Editing a nanobody against the VirB7 lipoprotein

The target was the type IV secretion system putative lipoprotein VirB7 from Christiangramia.

Target sequence: MKKIFFLLISIAVLTSCSDDDDSITDDGTKIIGKWFLIDIRIAGSQNNLSECNQNSYIQFNADNTSKSEFYDDSEGESEVECKLEDSNEGEWKYLGNNRYQIYVPNFGNQTGNVNFVNDTRFIFTSSEIPGGEVVFEK

Starting nanobody, numbered sequentially along the chain: EVQLVESGGGLVQPGGSLRLSCAASGYTSGIRLMGWYRQAPGKGREFVAAIKRNGEQIYADSVKGRFTISRDNSKNTVYLQMNSLRAEDTAVYYCAAFVAFFFFFAYWGQGTQVTVSS

The predicted pose of the binder on its target:
């Protein structure tokens, strides 16, 4: 009366013969890095960003933490200045199928789709923001 | 957290006017864009108009020339002036606010009914 543990030994050999297919594990790590804001679109209309706004970024770390900074034009003593308006630390989680959850204290959770256009650009969309697209670049 | 309260909906005849208001409270300094969406029965929620903090306005093609969005910065309030109303404008109108993280986060009001009928 032995259990079926002896049948497990032969399976490991069959899974090691992956050929030239770059079967990158779908672990969501393509998002890791520092991504700068380059465009915001609503209903096909571009939301023109200032040069200052494009200093804004979100950084996704390998330990599932995130950091973001938002820069905006503000009036100084004699002219408009580019200032850091918001800085947040948060968390991210990969949900599979190019879906990510982003958590930031005081703002809560947001889930959406991240479409990697190429290695240096992605577009974020969410069903909670119909017709909205946010474009980031490395 | 942001809370949004809409007002100004109602029943009007075709060709009439309504003015919607949306007052924001809570963490309002993080709001970058405020605007309006609408949802007719059996349809998806569609964009109507938005206004940036700097006053720049964005309109859906279906409302250009008839609707005007405006903002009172001192009251954290946006307005939607709806003129030349048509039956097709009948919907629940939702206020939206898009906050920090470059529009990753949106807050929604409870909605206000606009009905255009004879």

Every structure and binding outcome described here was predicted by computer, not measured.

The first mutant combined R32K and F102N, and its predicted stability matched that of the starting design, which remained the baseline. K32 added a salt bridge to target D72 and a hydrogen bond to N53. N102 traded packing on target L37, S56, Y57 and F136 for contact with V104 and a hydrogen bond to S68. The pose shifted, and polar gains may have offset hydrophobic losses.

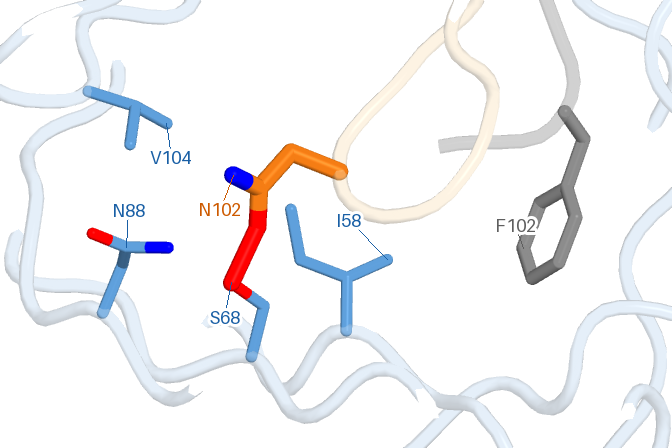
F102N near target S68 and V104, with the old binder laid onto the new pose, the old side chain gray, the new one orange and target residues blue. These views use one predicted model apiece and draw its polar contacts as dashes; the text follows the consensus of the predictions, so the two can differ.

F98Y left the modelled interface about as good as before, and the baseline stood. Either ring packed against target I129, so the added hydroxyl apparently offered little.

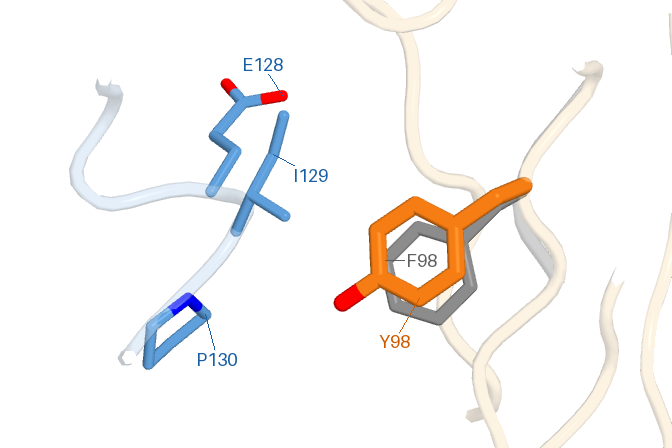
F98Y beside target E128, I129 and P130.

Together, F102I and F104L were predicted to stabilize the complex. Binder I102 kept target S56, Y57 and F136 and added I58 and S68. L104 left the hydrophobic cluster of target I102, F124, V134 and F136 for I40, I42 and I129. Smaller side chains may have let the phenylalanine-rich CDR3 loop settle more comfortably. Both edits entered the baseline.

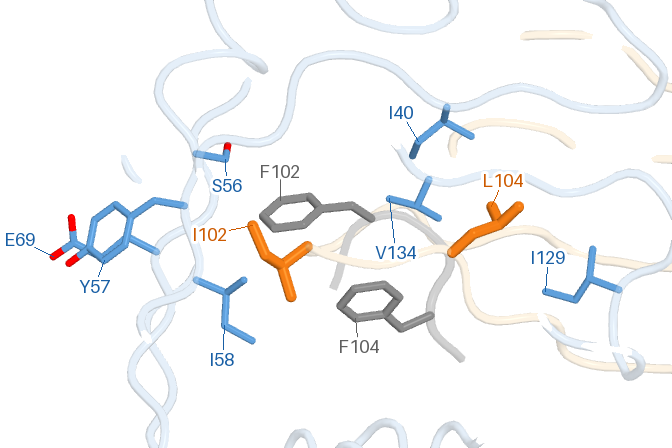
F102I and F104L among target I40, S56, Y57, I58 and I129.

With A100L and G in place of F101 (F101G), the modelled interface improved. In the baseline, A100 had only grazed target I40 and F70, whereas leucine packed against both and reached L49. Glycine gave up the ring's contacts, including those with target D86, V104 and F107. Leucine's longer reach or glycine's flexibility could explain the gain, and both were carried forward.

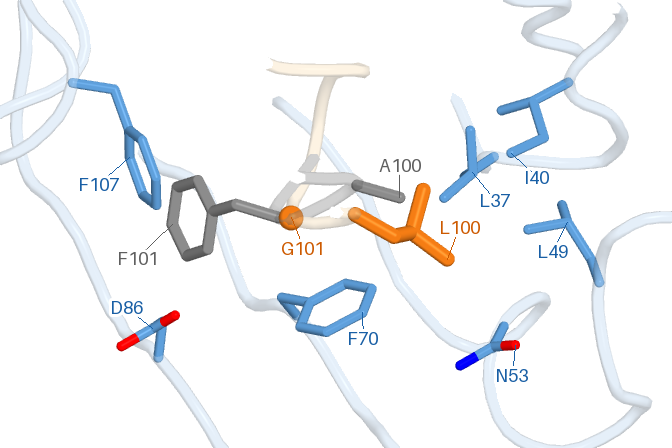
A100L and F101G near target I40, L49, F70 and F107.

R32Y was predicted to stabilize the complex and joined the baseline. A salt bridge that R32 had by then formed with target D72 gave way to a hydrogen bond from tyrosine to the backbone of target N48. Binder W108 also regained a hydrogen bond to the target E128 backbone. A rigid ring with a polar tip seemed to suit this CDR1 position better than a flexible cation.

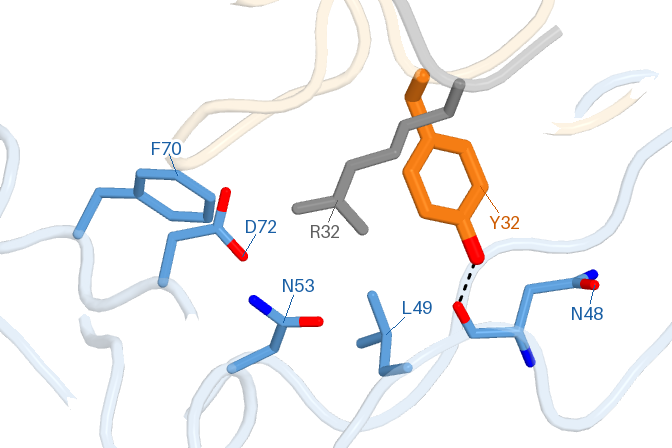
R32Y near target N48, L49 and D72.

The mutant carrying R53E, L100Q, G101R and Y107G was predicted to destabilize the complex greatly and was dropped. Charge reversal at binder position 53 removed a salt bridge to target D72. Polar Q100 hydrogen-bonded to target N47 but lost I40 and L49, and G107 lost a faint contact with target F107. R101 gained packing and a salt bridge to target D86, evidently too little to compensate.

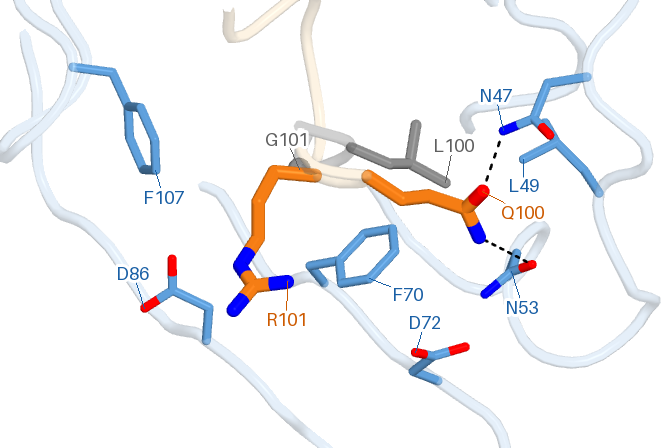
L100Q and G101R near target N47, F70, D86 and F107.

After G30S, N54D, E56S and F105L, the modelled interface improved, and all four edits passed into the baseline. The first three positions had no persistent target contact before or after. L105 kept target F107 but released V104 and Q110, while binder F47 and I58 gained packing on target I42 and S45, respectively. These contacts did not clearly explain the gain.

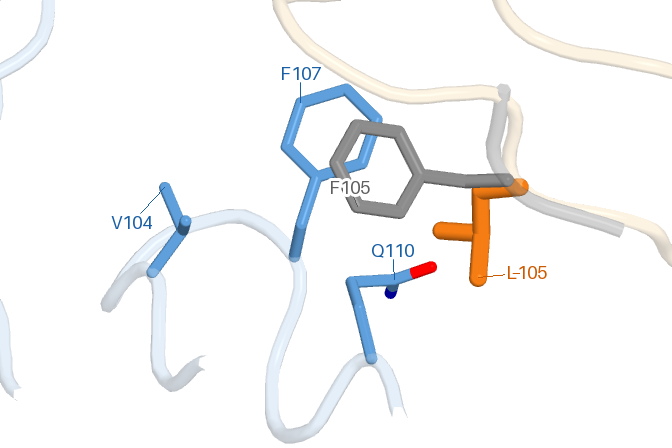
F105L beside target V104, F107 and Q110.

Y32K, L33I, I102M and F103N made the modelled interface deteriorate sharply, so none was kept. In the baseline, F103 lay against target I102, V104, Q110, F124 and F136, much of the site once held by binder F104. Asparagine retained only Q110, and M102 kept only target S68. K32 exchanged target I40 and N48 for a salt bridge to D72, while I33 still touched target I42. Withdrawing from the hydrophobic cluster was probably the main cost.

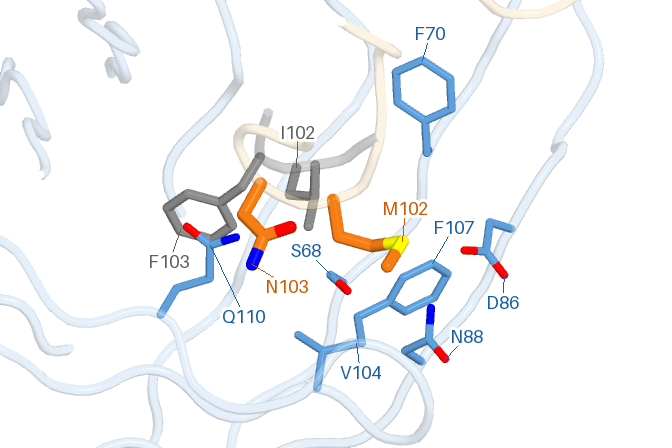
I102M and F103N near target S68, V104 and Q110.

Pairing K52N with L104F was predicted to destabilize the complex strongly, and the baseline stayed. The shorter N52 lost lysine's hydrogen bond to target N48. F104 kept target I40 and I129 and added V134, a reminder that extra contact need not mean a better complex. The lost bond, the bulkier ring or both could have been responsible.

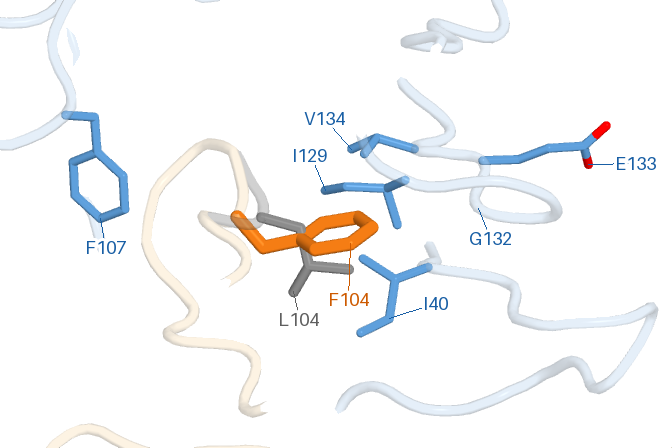
L104F among target I40, I129 and V134.

With V99Y, I102T, L104F and L105P, the modelled interface deteriorated severely, and the mutant was discarded. T102 hydrogen-bonded to target S68 but lost S56, Y57, I58 and F136. Y99 and P105 lay against target F107, and F104 swapped target I129 for V134. Threonine branches like isoleucine but is smaller and polar, so it probably filled the site poorly; proline may also have strained the loop.

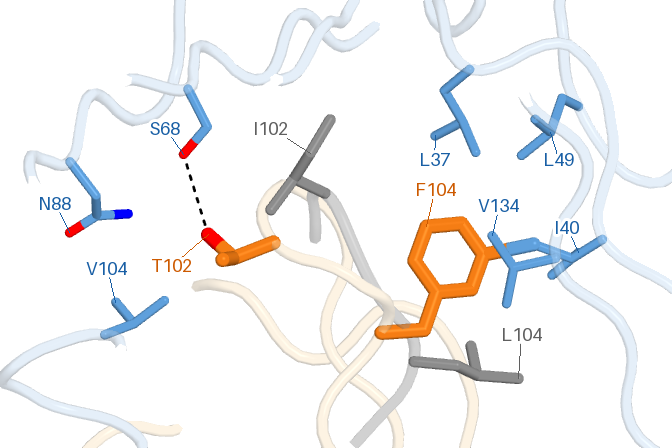
I102T and L104F near target I40, S68, V104 and V134.

A mutant with L33M, I102P, F103L and L105P was predicted to destabilize the complex substantially and was set aside. M33 preserved contact with target I42, but P102 lost most of isoleucine's partners, and L103 let go of target V104 and Q110. Unedited binder L100 also lost target I40 and L49. Proline restricts the backbone, so two of them may have reshaped CDR3 beyond the edited positions.

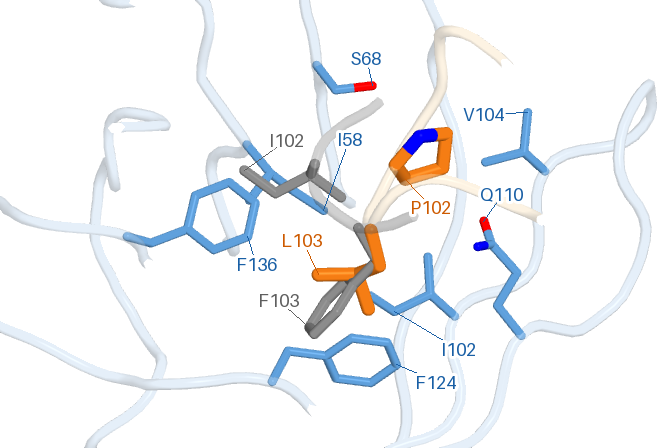
I102P and F103L near target I102, V104, Q110 and F136, with the old binder laid onto the new pose.

I58L with L100P caused a steep deterioration of the modelled interface, leaving the baseline in place. Binder L58 only brushed target S45, and P100 held target F70 without I40 or L49. Binder I102 also slipped off target S56 and Y57, suggesting that proline both shortened the side chain's reach and disturbed its neighbors.

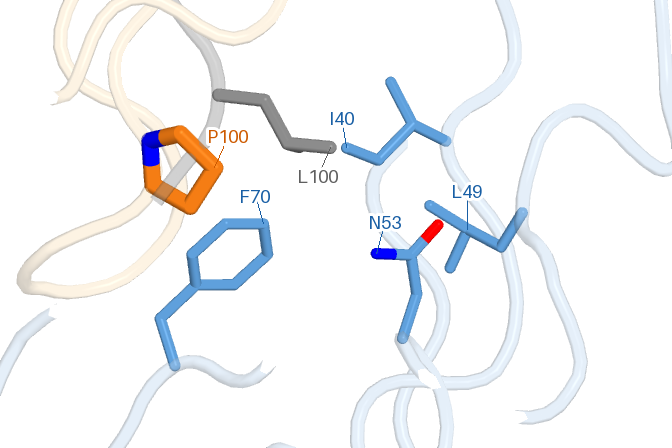
L100P near target I40, L49 and F70.

F98Y plus L100M was predicted to destabilize the complex and was not adopted. M100 touched the same target residues as leucine, while Y98 lost target I42 and binder A106 lost target I129. F98Y had been neutral earlier, but F98 had not then reached I42. The hydroxyl may have mattered more in this setting, or flexible methionine may have fitted less snugly.

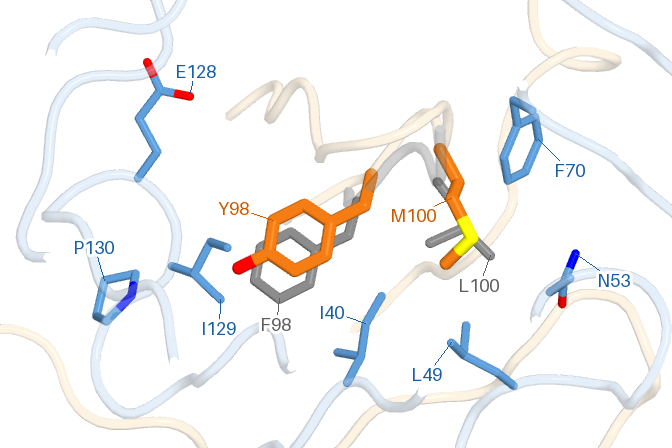
F98Y and L100M near target I40, L49, F70 and I129.

Under I102V and F103L, the modelled interface deteriorated greatly, and neither edit was retained. Although only one carbon smaller, V102 lost target S56, Y57, I58, S68 and F136, resting on target I102 and V104. L103 stayed in the hydrophobic cluster and added target I58 and F122, which apparently could not make up for the rearrangement.

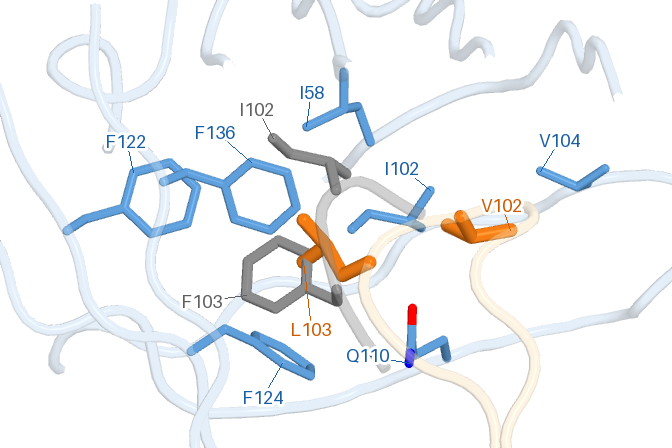
I102V and F103L among target I58, I102, V104, F122 and F136, with the old binder laid onto the new pose.

Combining F103L and L104F was predicted to destabilize the complex, so the baseline held. L103 lost target V104 and F124, while F104 spread onto more of the target, including I42, S126 and V134. Elsewhere, binder Y32 lost target I40 and N48, and binder R53 lost its salt bridge. The local gain seemed to come at the expense of the other loops.

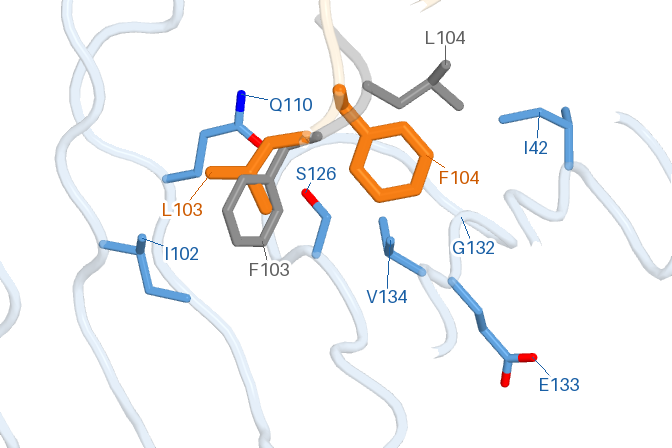
F103L and L104F near target I42, I102, Q110 and V134.

The best design overall carried G30S, R32Y, N54D, E56S, A100L, F101G, F102I, F104L and F105L. It was predicted to form a far more stable complex than the starting nanobody, with a confidently modelled interface.

Final sequence: EVQLVESGGGLVQPGGSLRLSCAASGYTSSIYLMGWYRQAPGKGREFVAAIKRDGSQIYADSVKGRFTISRDNSKNTVYLQMNSLRAEDTAVYYCAAFVLGIFLLAYWGQGTQVTVSS

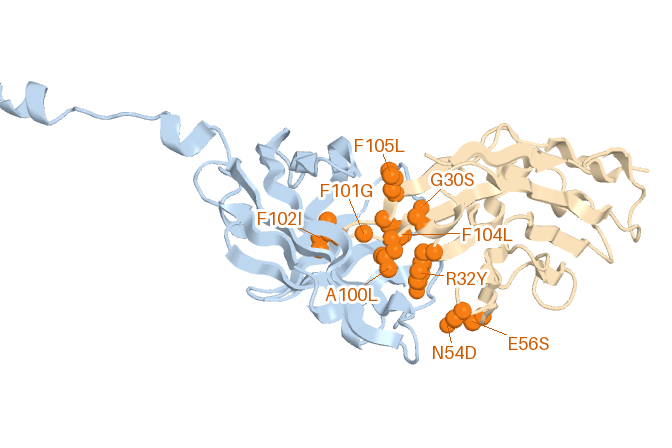
The whole final complex, with the target pale blue, the binder pale orange and side chains that differ from the start as orange spheres.

Against this target, the predictions favor a hydrophobic CDR3 with closely matched side-chain sizes. Binder L100 covers target I40, L49 and F70; binder I102 fits against target S56, Y57, I58 and S68; and binder F103 occupies the cluster of target I102, V104, F124 and F136. The favored loop also has glycine at 101 and leucines at 104 and 105, the leucines meeting target I129 and F107, respectively. Most of these preferences are inferred from combined edits.

Around that core, the predictions favor tyrosine at binder position 32, the one gain traced to a single edit. They also support keeping binder K52 and R53 as polar partners for target N48 and D72, binder F98 against target I42 and I129, and framework Y37 and W108 against target P130. They disfavor combinations that put proline into CDR3, make binder positions 100, 102 or 103 smaller or polar, or restore phenylalanine at 104, even when new hydrogen bonds or salt bridges appear in return.